# Mutating a minibinder against an SseB N-terminal domain-containing protein

The starting design is an 84-residue minibinder modelled against an SseB protein N-terminal domain-containing protein from Lachnospiraceae.

Target: MLKWQRKGRSISMSDYREKKNARLLMAIHGLQAEPNQQWEDRLMDALNHHTEFYVPMRTVGEGQERKPAFAVVEDKDHNHFYVLFTSQEKAKHWTKGLETHAVLSFHQVASMALGDPRISGFVINMNTENFILWRQFIVNCFHQNQAHLMGQDPVQVSDAIEFSDPVGDTKELEEALAEYMRDDQNVTAAYLVGARQNDKEFNVCIVSHVGSIQPSFSNISVLGRDFGGNTPLAVMSYQNKKAEDAVRDRMPFYRRPFVL

Starting design: IKFFDPPNFTYKDENFSIYTVSGGEVLLILFLEKFGDEYKYNLTYFKGSKVKSFSKRSKDEKSLEEGIELFKKLAKENNLKLKL

Folding the sequences together gives this model.
């Protein structure tokens, strides 16, 4: 546990009061300081969980044609962006207190943007962070959130992952997986390791396989849900570039017997 | 400050559909999802500056009909024409 703490510093709640959008804002600042995959993965995670944007809006038109309308800005190439804020104070400052706002999750504002081909993306915190999300990135986040609907918390393995011994008591999980794998000809070996990424702890089943990974990986994911208790299970191919680091000095919990 | 009113719009691909309709201070956005064996709808209802959300996740594909019917009901109550 303590081995994953950042060198020479810990984040103290006494320094900062938690905000609804604190994880998102931290990821934005991290990306602006040093663009890398770890911060991008944290950005995607924050957008998909517990993000609430303050979105300036008004009613436009008259009579039956009165409609809700949402603030946009235009860049030099004539791209239009919805303007989103992580705090009410920032939204009021930008609108000079003259506009109301809606409070929308990322999925709500993304659904609105995908329904309007004039929108090229979002600008988060205009005049402070000025952080741009382009339409394609928004679509990618949207598709990753749908993977969560397969019954496990969305867990994505990235270059910033740290591996450890398995989290919690995994005996029943390993037994269920091994029993399944005896009947899955495509699985030749499997390892179980603990992992930490984006301040989340989870287990990873690293699978050595031949042929197609489906339905093997889906079946393993279901067993992870059924036998993993409160610890999420991710599934990774042994061919993943991180697999060597993950399995170094470890024994597989399943290996297909060699038969002469 | 420039403002865009969302158009009436339909978007579909293999995994999700989006339907947007507006008028009379009302904006309705219906989002339907299909992924694996689960189905989800999210209906976002704006009236003026207030927003309400209705959502359900189910393994039963027919649950999406509930979201569609709620969308139609709210559209009718607000005299909005649909192109479903």
């Amino acid at each position: 546990m303590l081995k994953w703490q950042r060198k020479g510093r810990s984040i103290s709640m006494s320094d900062y009061r938690e905000k609804k959008n604190a994880r998102l804002l931290m990821a934005i600042h991290g990306l602006q300081a040093e663009p890398n995959q770890q911060w991008e993965d944290r950005l995607m995670d924050a957008l998909n969980h517990h993000t609430e944007f303050y979105v300036p809006m008004r009613t436009v038109g008259e009579g039956q044609e009165r409609k809700p309308a949402f603030a946009v800005v235009e860049d030099k190439d004539h791209n239009h962006f919805y303007v989103l804020f992580t705090s009410q104070e920032k939204a009021k400052h930008w609108t000079k207190g003259l506009e109301t706002h809606a409070v929308l999750s990322f999925h709500q504002v993304a659904s609105m943007a995908l329904g309007d081909p004039r929108i090229s993306g979002f600008v988060i915190n205009m005049n402070t962070e000025n952080f741009i999300l382009w339409r394609q990135f928004i679509v990618n986040c949207f598709h990753q959130n749908q993977a969560h609907l397969m019954g496990q918390d969305p867990v994505q393995v990235s270059d910033a992952i740290e591996f450890s011994d398995p989290v919690g008591d995994t005996k029943e999980l390993e037994e269920a997986l091994a029993e399944y794998m005896r009947d899955d000809q495509n699985v030749t070996a499997a390892y179980l390791v603990g992992a930490r990424q984006n301040d989340k702890e989870f287990n990873v089943c690293i699978v050595s396989h031949v042929g197609s990974i489906q339905p093997s990986f889906s079946n393993i994911s279901v067993l992870g849900r059924d036998f993993g208790g409160n610890t999420p299970l991710a599934v990774m191919s042994y061919q993943n570039k991180k697999a060597e680091d993950a399995v170094r000095d470890r024994m597989p919990f399943y290996r297909r017997p060699f038969v002469l | 400050i420039k403002f865009f009113d969302p158009p009436n719009f339909t978007y579909k691909d293999e995994n999700f559909s989006i339907y947007t309709v507006s008028g009379g201070e009302v904006l309705l956005i219906l989002f339907l999802e299909k992924f694996g064996d689960e189905y989800k709808y999210n209906l976002t209802y704006f009236k003026g500056s207030k927003v309400k959300s209705f959502s359900k996740r189910s393994k039963d594909e027919k649950s999406l009909e509930e979201g569609i019917e709620l969308f139609k009901k709210l559209a009718k109550e607000n005299n909005l024409k649909l192109k479903l």

The binder's first strand pairs with the target's backbone at F70 and V72, and its loop at G24 and E25 hydrogen-bonds to target R66. Other strands lay nonpolar side chains against target helices bearing M112, L114 and F142. All structures and outcomes here come from computation, not experiment.

Each step mutates the current lead, the best design so far, and is compared with it.

## Step 1: F3L, G24K and F46R

This variant scores far below the starting design. It cannot be placed reliably on the target, so its contacts are unknown. Binder F3 had rested against target M57, F70 and A71, and binder F46 against F70 and L104. Removing both rings and bringing a charge to that greasy surface may be costly, but the mutations are not separated.

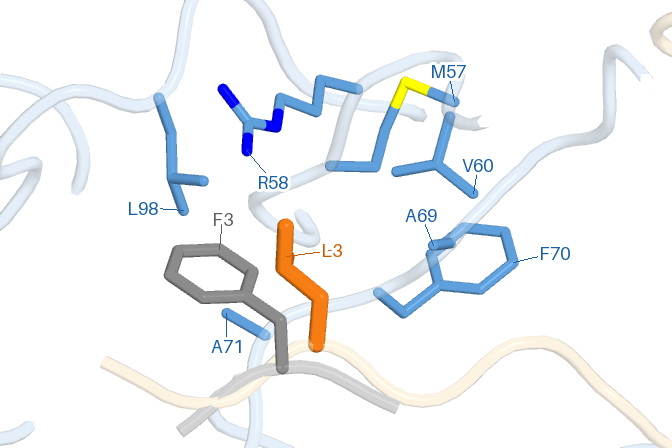
F3L near target M57, F70 and A71, with the old side chain gray, the new one orange and target residues blue. Dashes in these pictures mark polar contacts in a single prediction; only those that persist from model to model count as bonds in the text.

## Step 2: I1E, E25N and L27M

These mutations are predicted to impair binding. Binder E1 gains a backbone hydrogen bond to target V72 but gives up isoleucine's contacts with W94 and T95. Neutral N25 keeps its backbone bond to target R66 without the salt bridge, while M27 meets target P68 and F70 as leucine did. Either loss could contribute.

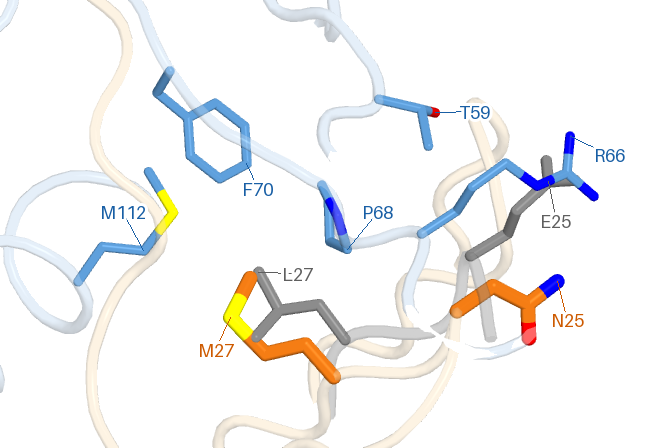
E25N and L27M beside target R66, P68 and F70.

## Step 3: F35P

The proline variant ranks about level with the starting design, which remains the lead. Phenylalanine lay against target Q146, whereas proline only grazes it, suggesting that this contact contributes little.

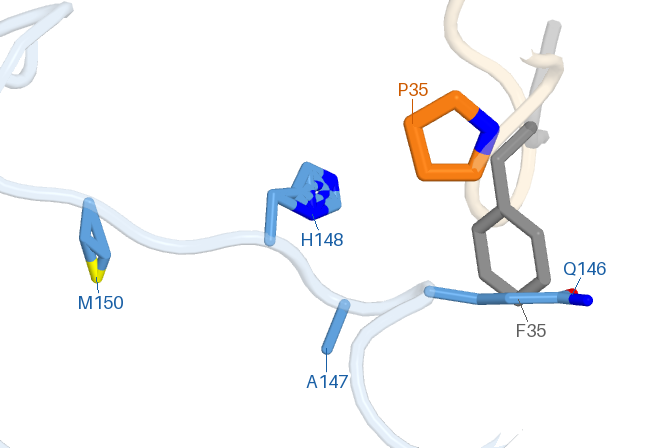
F35P near target Q146 and M150.

## Step 4: F3W, S22T and G24K

This combination scores far above the starting design and becomes the current lead. Binder W3 retains phenylalanine's contacts and also reaches target P56. T22 stays against target K67, and K24 exchanges glycine's backbone bond to target R66 for contact with Q64. Elsewhere, binder Y11 meets target L114 and binder D13 hydrogen-bonds to H143. Since G24K also appeared in step 1, it is unlikely to explain that failure alone.

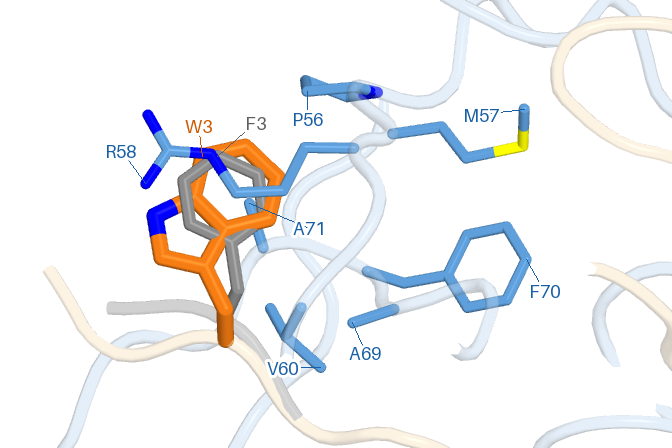
F3W among target P56, M57, R58 and F70.

## Step 5: W3F

Restoring phenylalanine leaves the ranking essentially unchanged, and the lead keeps W3. The smaller ring loses target P56 but holds the rest of the site. Either aromatic residue appears to serve, so the previous gain probably owes more to S22T, G24K or both.

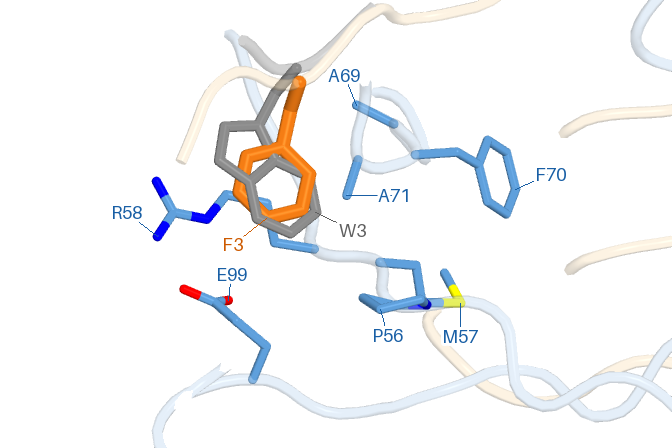
W3F beside target P56, M57 and F70.

## Step 6: W3Q

Glutamine makes a much poorer predicted binder. It touches target R58 and hydrogen-bonds to E99, but abandons P56, M57, A69, F70 and A71. A polar bond evidently cannot replace the broad nonpolar coverage of a ring.

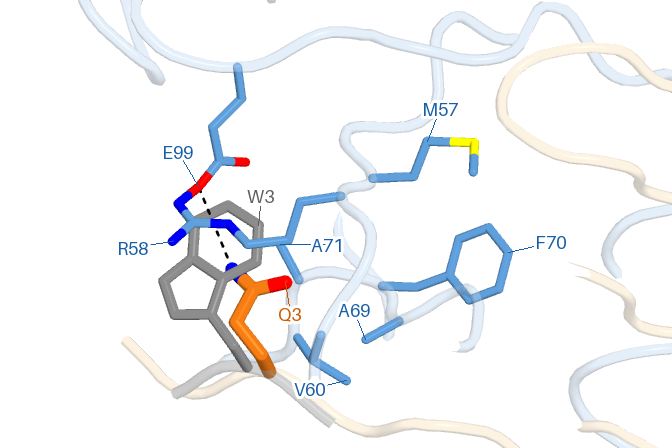
W3Q near target R58, F70 and E99.

## Step 7: F4M and E25D

The pair ranks higher and is carried forward. Binder M4 preserves the backbone bond to target F70 and the contacts with V72, H80, R118 and I119. D25 preserves both the backbone bond and the salt bridge to target R66. Nearby, binder K2 trades its salt bridge with target E74 for a hydrogen bond to H80. The shorter acid or the flexible methionine may fit better, but the contacts single out neither.

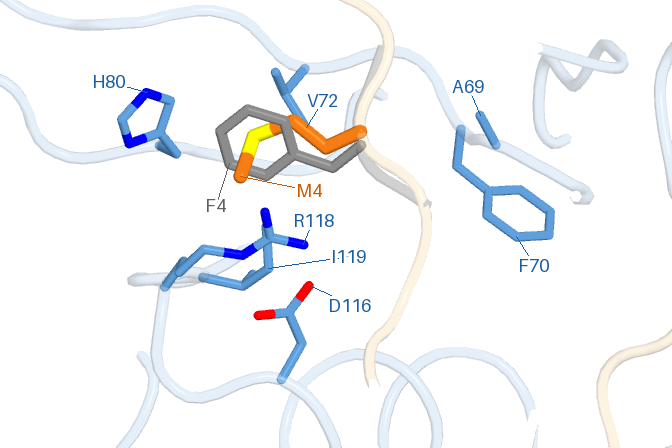
F4M beside target V72, H80, R118 and I119.

## Step 8: I18F, K24M and D25S

Together these rank far lower, and no dependable binding arrangement emerges. In the lead, binder I18 touches target S111 and L114, K24 touches G63 and Q64, and D25 pairs with R66. Serine cannot form that salt bridge, and phenylalanine may crowd the helix, though the cause remains uncertain.

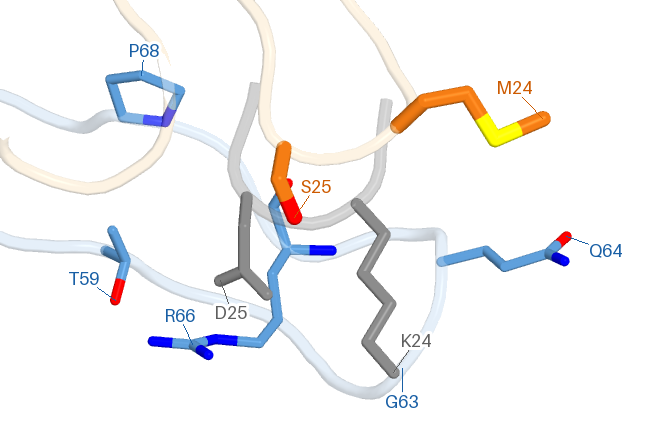
D25S and K24M near target G63, Q64 and R66.

## Step 9: I29F

This single mutation is predicted to impair binding substantially. Like isoleucine, the ring touches target S111 and M112, and it adds Q108. The added contact does not explain the decline; perhaps the ring is too bulky to lie comfortably against this helix.

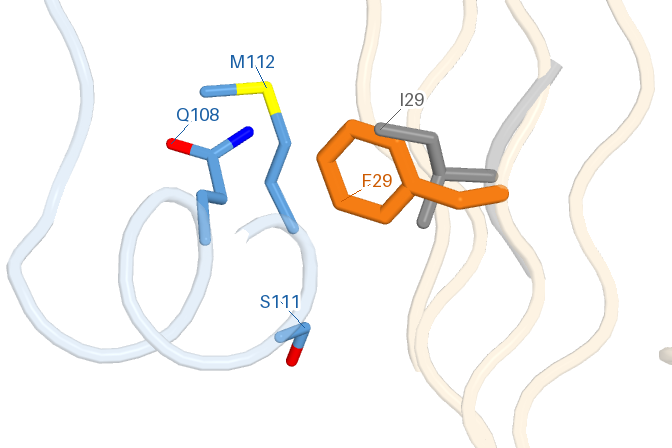
I29F against target Q108, S111 and M112.

## Step 10: D5W

Tryptophan scores below the current lead. It keeps aspartate's contacts with target V60, K67 and A69 and the backbone bond to R118. However, binder I1 loses target A71, and binder K2 loses its close fit against V72 and H80. The bulk may disturb the first strand, and a negative charge is also removed from beside target K67.

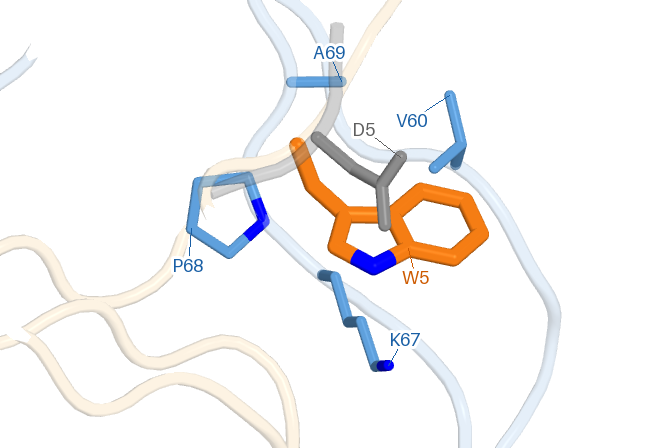
D5W beside target V60, K67 and A69.

## Step 11: F31A, F35L and S53A

The variant scores on a par with the lead and is not retained. Binder A31, L35 and A53 only brush target F142, N145 and Q108, respectively, and the serine's hydrogen bond disappears. Binder E33 gains contacts with target H107 and F142, which may compensate. This part of the interface seems tolerant.

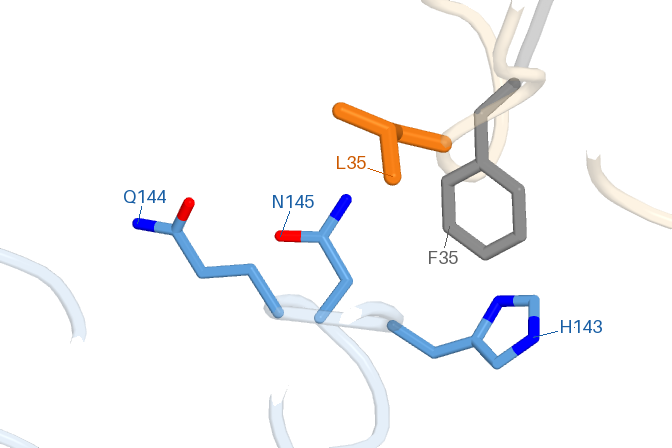
F35L near target H143, Q144 and N145.

## Step 12: D13N, F46N and S49T

These changes yield a far poorer predicted binder whose position on the target is unresolved. Binder D13 and S49 had only marginal contacts, whereas F46 covered target M57, F70 and L104. Replacing that ring with a small polar amide is the likeliest cause, although it is not tested alone.

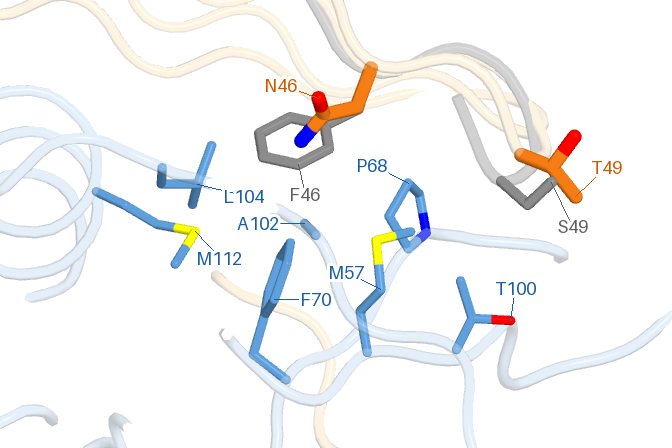
F46N and S49T laid onto the earlier design's pose, near target M57, F70, T100 and L104.

## Step 13: M4E and F16Y

The double mutant ranks far below the lead. Binder E4 keeps the backbone pairing and hydrogen-bonds to target H80, but loses R118 and I119 and brings its negative charge near D116. Y16 retains target F142 while losing L114. Reduced nonpolar contact and charge repulsion could both contribute.

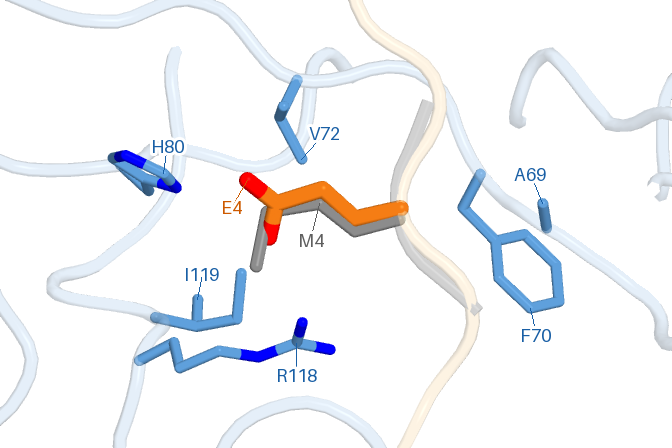
M4E among target V72, H80, R118 and I119.

## Step 14: F9S

Serine is predicted to improve binding, and this variant becomes the current lead. Phenylalanine lay against target G115 and P117. Serine gives up P117 but hydrogen-bonds to the backbone of G115. Because glycine leaves its backbone accessible, a small polar partner may suit it better than a ring.

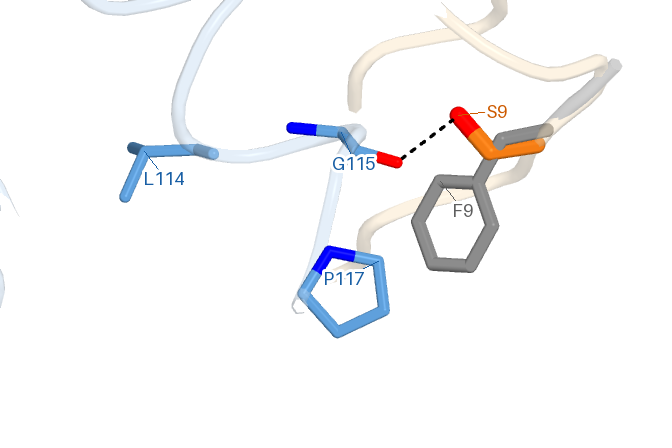
F9S beside target L114, G115 and P117.

## Step 15: D5E, I18N and F46V

This set scores far below the new lead. Binder E5 loses target A69, and N18 loses L114. V46 keeps target M57 and picks up P68, but no longer reaches F70 or L104. No loss is isolated, yet every variant that replaces binder F46 has fared badly.

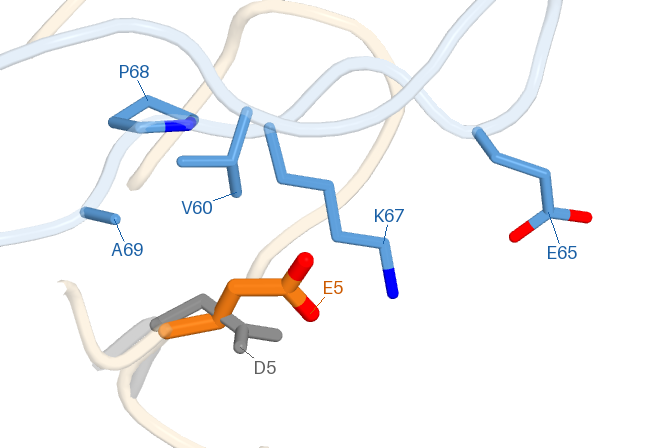
D5E near target V60, K67 and A69.

## Step 16: L27W

Tryptophan here ranks far lower. It retains target F70 but exchanges P68 for M112, while binder D5 loses target V60 and A69. The large ring probably displaces its neighbors in a space that leucine already fills well.

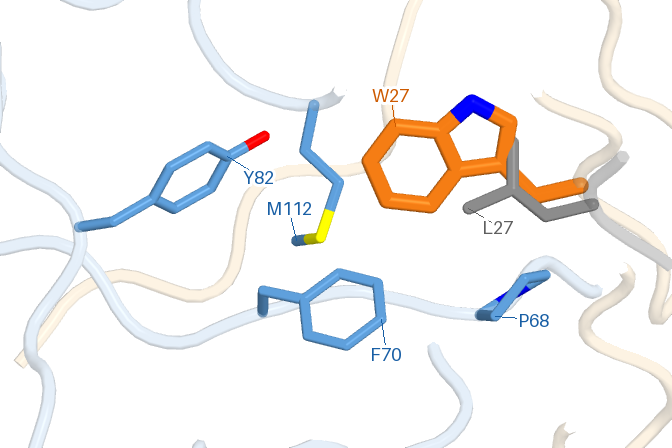
L27W among target P68, F70, Y82 and M112.

## The final design

The best design is the lead from step 14, carrying F3W, F4M, F9S, S22T, G24K and E25D. It ranks far above the start, and its interface is predicted with confidence.

Final design: IKWMDPPNSTYKDENFSIYTVTGKDVLLILFLEKFGDEYKYNLTYFKGSKVKSFSKRSKDEKSLEEGIELFKKLAKENNLKLKL

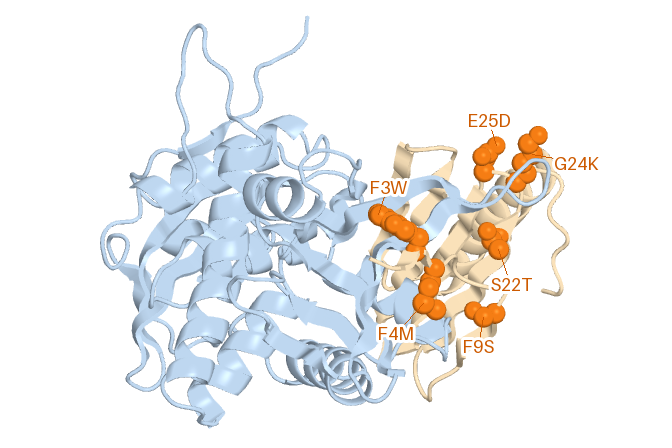
The final complex, with the target pale blue, the binder pale orange and side chains that differ from the start as orange spheres.

## What this target wants from a binder

The predictions favor a strand paired with target F70 and V72, with an aromatic residue at binder position 3 and a nonpolar one, such as methionine, at position 4. Binder F46 appears to be important cover for target M57, F70 and L104, though it was only changed in combination.

At binder positions 27 and 29, leucine and isoleucine outrank larger rings. Aspartate is preferred to tryptophan at position 5, and serine to phenylalanine at position 9, facing target G115. With less certainty, the predictions also favor binder T22 and K24, an acid at position 25 for target R66, and binder F16 and I18 against target L114. Binder positions 31, 35 and 53 appear more forgiving.

The changes to avoid are polar residues at the nonpolar anchors, an acid at binder position 4 near target D116, and extra bulk at positions 5, 27 and 29.